The site on this target, a PadR N-terminal domain-containing transcription regulator from an Acidobacteriota bacterium, posed a mixed chemical problem. Long, flexible lysines and arginines lay among small hydrophobic patches and exposed backbone, so a binder had to cover the apolar surface while compensating the polar groups it shielded from water.

Target sequence: MCKIERVPAPHRIPTLPPKEALILDLLVREPALYGLQLVAASKGRLKRGTVYVTLGRMEEKGYISSRLEDAPPEAGGLPRRIYEPTAFGRRVLDAWTHVARRLSPEFAR

Starting antibody Fv: VH: QVQLVQSGAEVKKPGASVKVSCKASGYTFTSYNINWVRQAPGQGLEWMGEILIVEGLTYYDEKFQGRVTMTRDTSISTAYMELSRLRSDDTAVYYCARAYEEGGGSFDYWGQGTTVTVSS VL: DIQMTQSPSFLSASVGDRVTITCRASQSVDIILAWYQQKPEKAPKRLIYKASTLESGVPSRFSGSGSGTEFTLTISSLQPEDFATYYCQQVDDDPFTFGQGTKLEIK

In silico complex, binder last:
């Protein structure tokens, strides 16, 4: 199925705060993670309380999507909610990464 | 109805250990985490640690590291906190509290508290 | 560790007064801040979570605001049953530290 990402209006640029950029980067590298896995993968740059609030904001913005995992963990309990980047989220990350590289002469290659 | 029911009061001598239980009911035990908080007489609330019920992982405040052990038994929906090498300044009320990680992680339901008195 | 500092530590006020308690974090905790009320001989009760979300069943005279490092709990019209000690707590990064508490006495 081909999805067409909605392009924002020219005068309204999607925002990408640092923690959202970090989460997108982590999910692009390894999709299908839940919040505590993102905290662990961030090596201290994401905090446990903030990660779920940030994921909620990102899902509302359309940067990521979530689903319950197909099977519950072996130890029992409810299936965990796992997150993946959307096509729009990947484009937002790419756009803002490009801006950062253009503004940093040390990384202009 | 969500409830956390703790074991009864304990009187201990210095050097002993105490194990407090926290029996959960009215919710899916494995969907939430359990935190332990203590309060010395006339004092404020002091976070001791957390156990992630599904994973079994524990996080302890540094001051209790080496003396505290938090465990759970999912078959009976019960969490435990054991504090060893008790001192008189461990005299306090010990609470268990439930936290929903995806809801911000603060404590929506608390046990009634277990008084532990350490005296010679 | 993130230190939480409440002010004032003690507050005396009359029924009907507007009361404000502040809580400051030593580093940003975003909105991952809760407020608890504790009456003598009782377990704490959560009033507010995520800085400003009112817990179900808590009277609307209670409200919370703030983000980052500065937070407030406001009681818009103090009632006799509001005599208690109030605690803020950050749950952004372990250890999940509490403020030292604010004891509110009704004149």

Every structure and outcome here came from a structure prediction model, and binding was never measured. Antibody residues carry the prefix H: or L: for the heavy or light chain and are numbered sequentially along each; target residues have no prefix.

At the start, H:Glu50 and H:Glu101 formed salt bridges with Arg48, while L:Asp92 paired with Lys47 and hydrogen-bonded to the backbone from Arg48 to Thr50. Each design was made from, and compared with, the best so far, called the template.

## Design 1: L:Val29

Serine went in place of L:Val29, a CDR-L1 residue that only grazed Thr50. The design was inferior by the score, and the model could not place it reliably. The valine may have mattered more for supporting its loop than for touching the target.

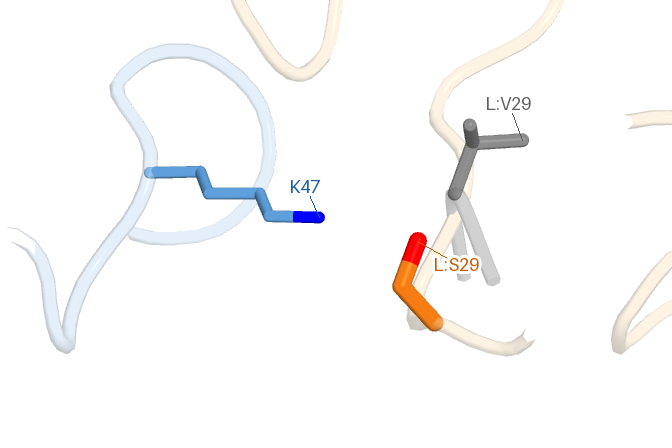
Serine in place of L:Val29, overlaid on the template's pose near Lys47, with the old side chain gray, the new one orange and target residues blue. These views use one predicted model apiece and draw its polar contacts as dashes; the discussion ignores those that don't recur across predictions.

## Design 2: H:Thr30

H:Thr30 in CDR-H1 lay against Gly77 and hydrogen-bonded to its backbone. Alanine in its place proved superior by the score and entered the template. The alanine rested on Gly76 instead, suggesting that a smaller side chain fitted this glycine-rich loop well enough to outweigh the lost hydrogen bond.

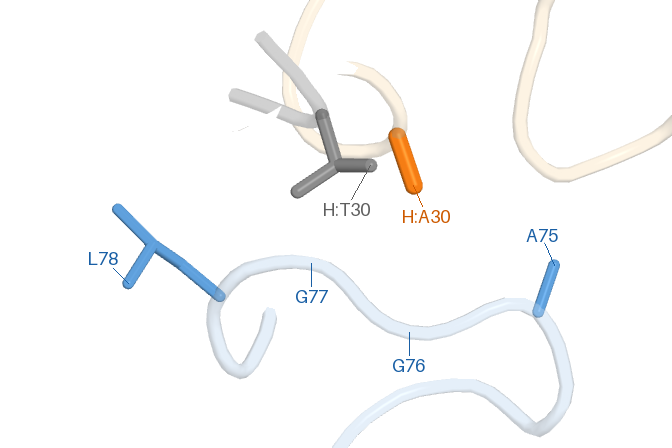
Alanine in place of H:Thr30, with Ala75, Gly76, Gly77 and Leu78.

## Design 3: H:Glu50, H:Glu102 and L:Val91

Arginines went in place of H:Glu50, the partner of Arg48, and H:Glu102, which leaned on Tyr52, with leucine in place of L:Val91, which brushed Gly49. By the score this was far inferior, and no dependable pose emerged. Repulsion from Arg48 was a plausible cause, though it was not isolated.

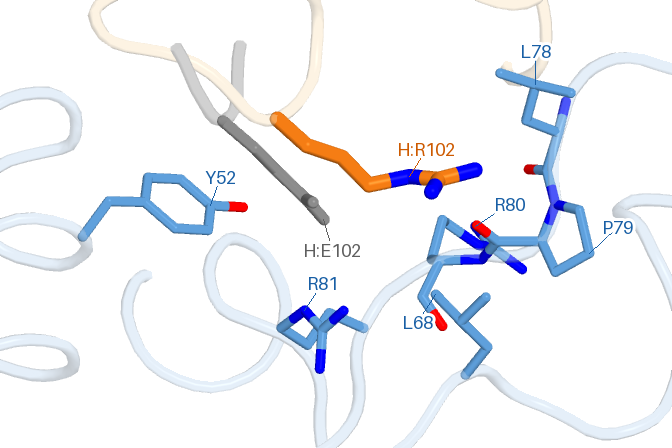
Arginine in place of H:Glu102, overlaid near Tyr52, Arg80 and Arg81.

## Design 4: H:Ser31 and H:Glu102

This design had lysine in place of H:Ser31, which touched Leu78 and hydrogen-bonded to its backbone, and aspartate in place of H:Glu102, beside Tyr52. It was greatly inferior by the score, with an uncertain placement. Added positive charge near a basic surface, a shortened acid, or both could have been responsible.

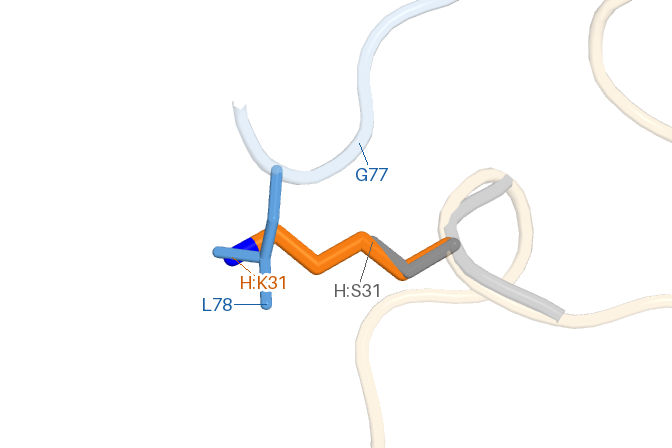
Lysine in place of H:Ser31, overlaid near Gly77 and Leu78.

## Design 5: H:Asn33

Tyrosine was tried in place of H:Asn33, which made only glancing contact with Arg48. This one mutation left the design far inferior by the score and without a trustworthy pose. The ring may have crowded the space where Arg48 met its glutamates.

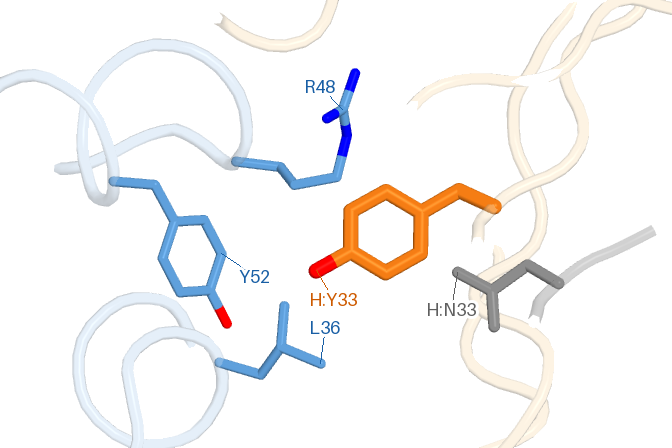
Tyrosine in place of H:Asn33, with Leu36, Arg48 and Tyr52.

## Design 6: H:Glu102, L:Val91 and L:Asp93

The mutations were tyrosine in place of H:Glu102, against Tyr52; glycine in place of L:Val91, at the edge of Gly49; and tryptophan in place of L:Asp93, against Lys47. The result was much inferior by the score. Its contacts could not be read reliably, but trading two acids for bulky rings probably suited the basic site poorly.

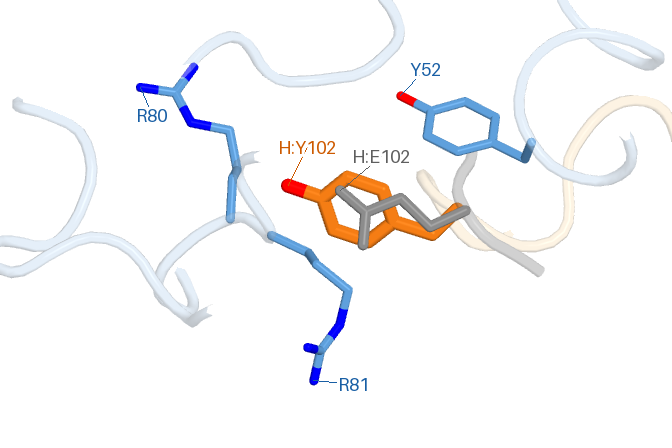
Tyrosine in place of H:Glu102, overlaid near Tyr52, Arg80 and Arg81.

## Design 7: H:Ser31, H:Glu101 and L:Asp93

Methionine went in place of H:Glu101, which paired with Arg48 and touched Leu36 and Tyr52. With it came isoleucine in place of H:Ser31 and tyrosine in place of L:Asp93, the neighbours of Leu78 and Lys47 respectively. The score marked this as far inferior, and the pose was unresolved. Methionine could not keep the salt bridge, one possible cause among several.

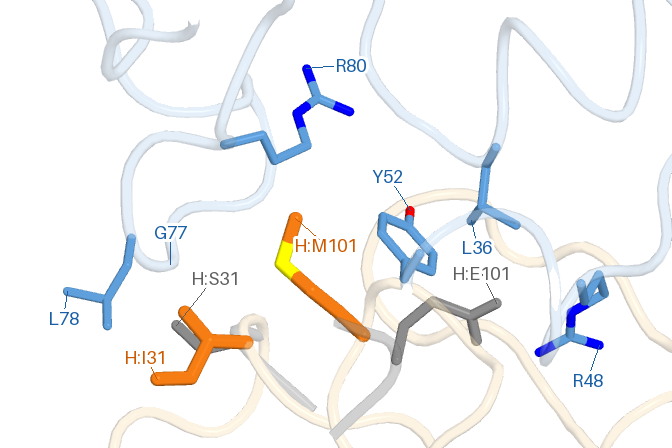
Methionine in place of H:Glu101 and isoleucine in place of H:Ser31, overlaid near Leu36, Arg48, Tyr52 and Leu78.

## Design 8: H:Tyr59, L:Ile31 and L:Val91

Here leucine stood in place of H:Tyr59, threonine in place of L:Ile31 and tyrosine in place of L:Val91. The isoleucine had rested on Val53, while H:Tyr59 skimmed Arg48 and L:Val91 skimmed Gly49. Far inferior by the score, the design gave no credible complex. No charge had changed, so disturbed packing seemed the likelier cause.

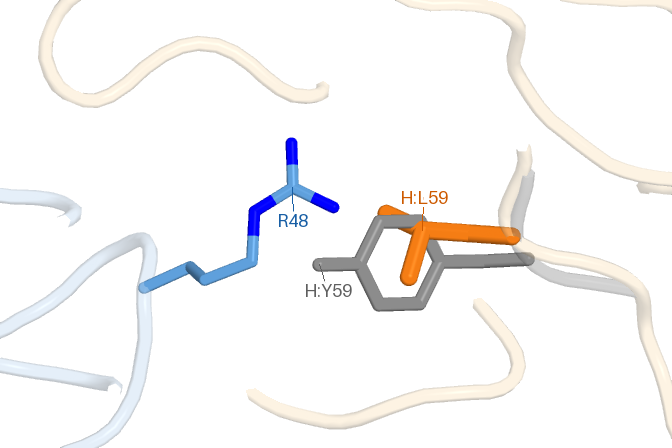
Leucine in place of H:Tyr59, overlaid near Arg48.

## Design 9: L:Asp30

L:Asp30 formed a salt bridge with Arg57, and phenylalanine was put in its place. This was inferior by the score. The ring settled on Thr50, while across the interface H:Ser31 lost Leu78 and H:Val54 lost Pro73. The new packing apparently did not repay the missing ion pair and heavy-chain contacts.

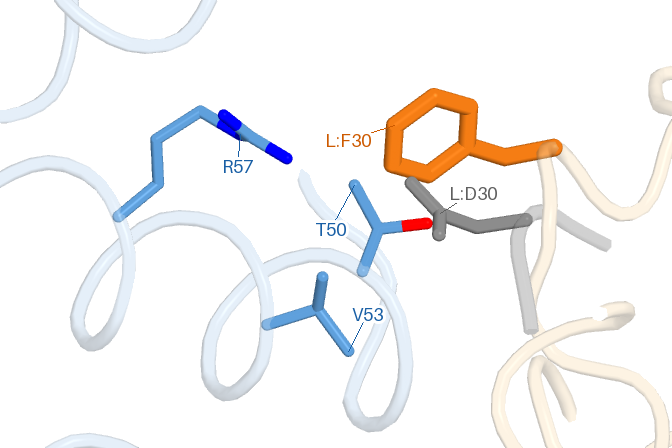
Phenylalanine in place of L:Asp30, with Thr50, Val53 and Arg57.

## Design 10: H:Ala30, H:Glu55 and L:Asp93

Glutamine went in place of H:Ala30, against Gly76; phenylalanine in place of H:Glu55, salt-bridged to Arg80; and tyrosine in place of L:Asp93, against Lys47. The combination was greatly inferior by the score and could not be positioned with confidence. Losing two acids probably hurt, though bulk at the glycine-rich loop may also have contributed.

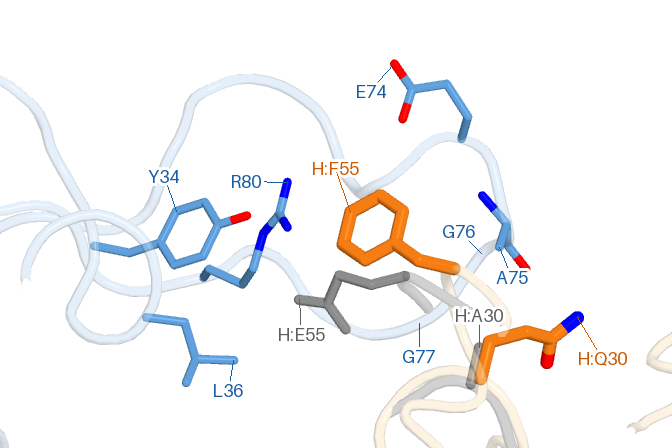
Phenylalanine in place of H:Glu55 and glutamine in place of H:Ala30, overlaid near Tyr34, Leu36, Gly76 and Arg80.

## Design 11: H:Val54 and H:Glu102

Alanine in place of H:Val54, which touched Pro73, was paired with lysine in place of H:Glu102, which touched Tyr52. By the score the pair was far inferior, and its pose was doubtful. The lysine may have been repelled by Arg80 and Arg81, while alanine offered less surface for packing.

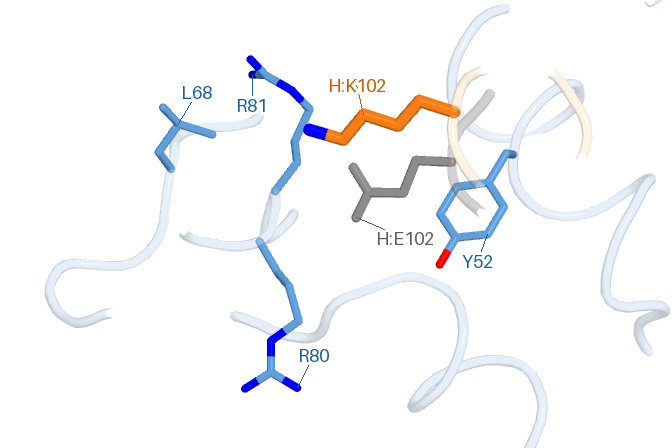
Lysine in place of H:Glu102, overlaid near Tyr52, Leu68, Arg80 and Arg81.

## Design 12: L:Val91

Leucine in place of L:Val91, which scarcely reached Gly49, now appeared alone. It was inferior by the score, with no reliable pose, perhaps because CDR-L3 had little spare room. The setback was smaller than in design 3, implying that the arginines there had done additional harm.

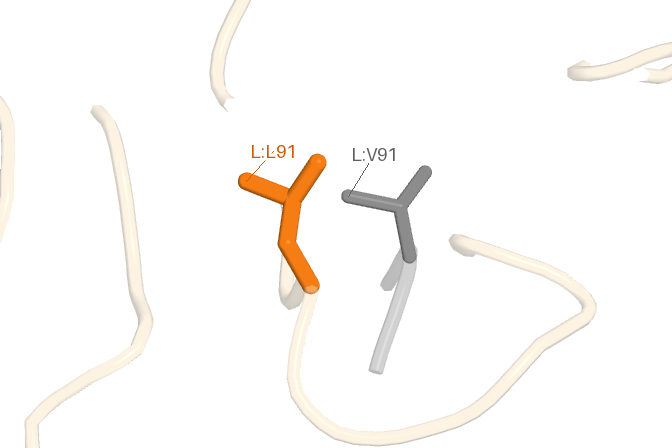
Leucine in place of L:Val91, with no target residue close enough to draw.

## Design 13: H:Gly105 and L:Ile32

Leucine went in place of H:Gly105, which had no consistent target contact, and valine in place of L:Ile32, which covered Gly49, Thr50 and Val53. Superior by the score, this became the template. The leucine lay against Arg48 and the valine kept Gly49. H:Glu102 gained a hydrogen bond to the Arg81 backbone, while L:Asp92 lost its backbone bond to Arg48. New packing around Arg48 was a likely benefit, although neither mutation was tested alone.

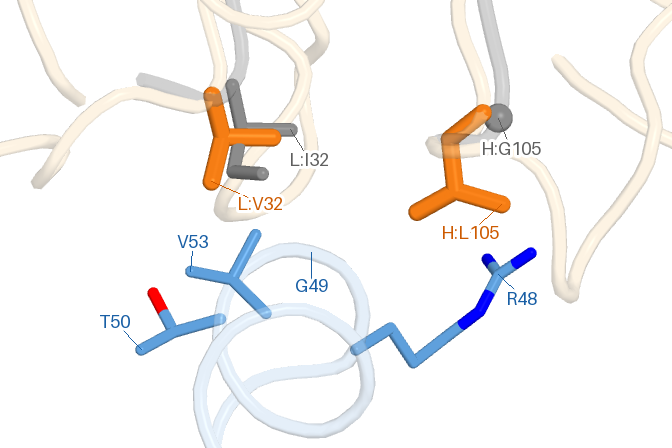
Valine in place of L:Ile32 and leucine in place of H:Gly105, with Arg48, Gly49, Thr50 and Val53.

## Design 14: H:Ser31

Threonine in place of H:Ser31 added a methyl group to the residue hydrogen-bonded to Leu78. The design came out inferior by the score. Threonine held no stable contact, and both the H:Glu101 bridge to Arg48 and the H:Glu102 bond to Arg81 disappeared. New contacts, including H:Ala30 on Leu78 and a hydrogen bond from H:Glu101 to Tyr52, apparently did not compensate.

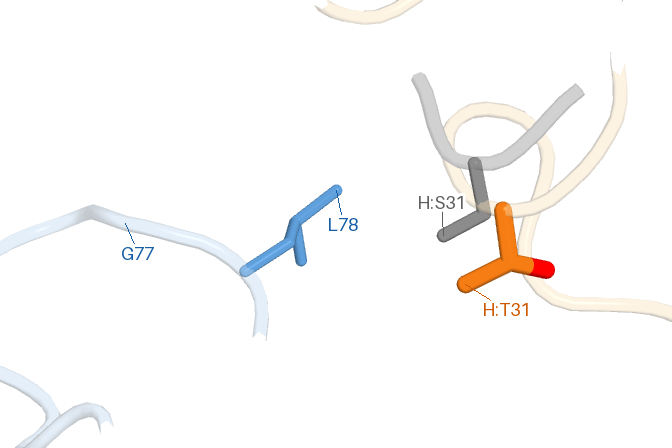
Threonine in place of H:Ser31, with Gly77 and Leu78.

## Design 15: H:Ser31 again

With glutamate in place of H:Ser31, still the template's partner for Leu78, the design was inferior by the score. The glutamate merely brushed Leu68. H:Leu52, H:Val54 and H:Leu105 picked up Leu36, Leu78 and Gly49 respectively, but H:Glu101 lost its Arg48 bridge and H:Glu102 left Tyr52 and Arg81. In this background the exchange seemed unfavorable.

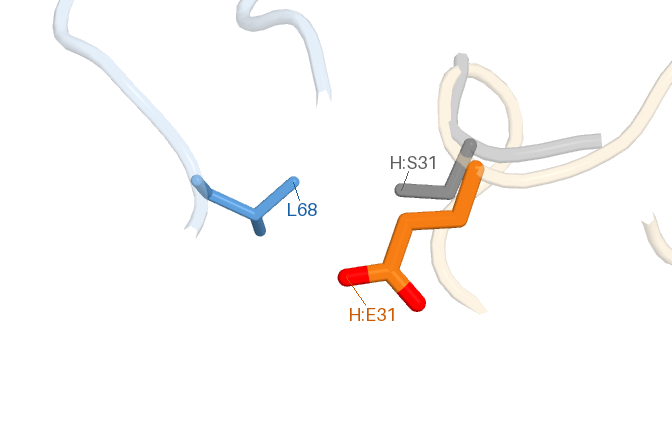
Glutamate in place of H:Ser31 near Leu68, with the old binder overlaid on the new pose.

## Design 16: H:Ser31, H:Gly103 and L:Asp94

Glutamate in place of H:Ser31, at Leu78, was combined with aspartate in place of H:Gly103 and asparagine in place of L:Asp94, two residues without steady target contacts. This design was superior by the score and became the template.

H:Glu31 grazed Leu68, L:Asn94 grazed Arg48, and H:Asp103 found no lasting partner. The losses seen in design 15 recurred, while H:Val54 reached Leu78, H:Glu101 hydrogen-bonded to Tyr52, and H:Glu102 approached the like-charged Glu59. Since the glutamate alone had been inferior, one or both companion mutations made the difference, but the contacts did not explain how.

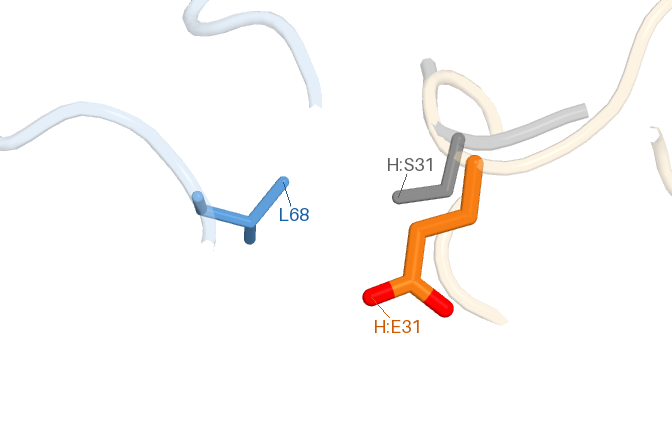
Glutamate in place of H:Ser31 beside Leu68, with the old binder overlaid on the new pose.

## What the predictions favored

Design 16 was the best overall, far superior by the score to the start, with a confidently predicted interface. It carried H:Ala30, H:Glu31, H:Asp103, H:Leu105, L:Val32 and L:Asn94.

Final sequence: VH: QVQLVQSGAEVKKPGASVKVSCKASGYTFAEYNINWVRQAPGQGLEWMGEILIVEGLTYYDEKFQGRVTMTRDTSISTAYMELSRLRSDDTAVYYCARAYEEDGLSFDYWGQGTTVTVSS VL: DIQMTQSPSFLSASVGDRVTITCRASQSVDIVLAWYQQKPEKAPKRLIYKASTLESGVPSRFSGSGSGTEFTLTISSLQPEDFATYYCQQVDDNPFTFGQGTKLEIK

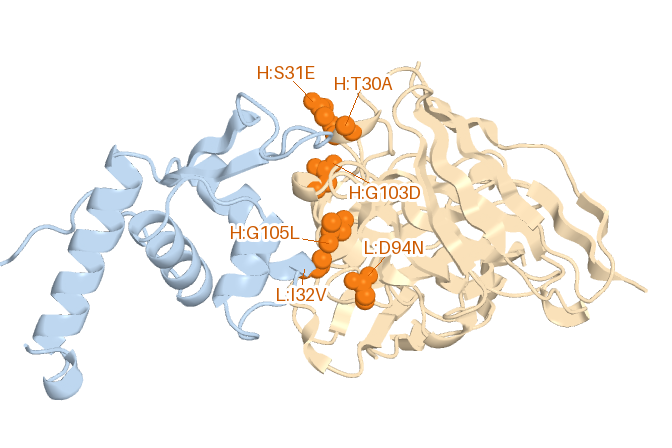
The whole final complex, with the target pale blue, the binder pale orange and the side chains that differ from the start as orange spheres.

The predictions favored a binder centred on the stretch from Lys47 to Thr50. L:Asp92 hydrogen-bonded along its backbone, L:Gln27, L:Ser28 and L:Asp93 surrounded Lys47, and Arg48 met both an acid, H:Glu50, and an aliphatic partner, H:Leu105. Farther out, L:Asp30 now paired with Lys19, while H:Glu101 and H:Glu102 hydrogen-bonded to Tyr52 and Tyr83. Modest aliphatic side chains covered the apolar patches: L:Ile31 and L:Val32 on Val53, H:Leu52 on Leu36, and H:Val54 on Leu78.

The model also preferred alanine to threonine at H:30, and kept L:Val29, L:Val91 and H:Asn33 despite their slight contacts. It disfavored aromatic rings at H:33 and L:30, and accepted glutamate at H:31 only alongside other changes. Designs that introduced lysine or arginine, or traded interface acids for hydrophobic residues, were all inferior, mostly with several mutations at once. On balance, the predictions favored acids facing the target's basic residues, with compact aliphatic packing between them.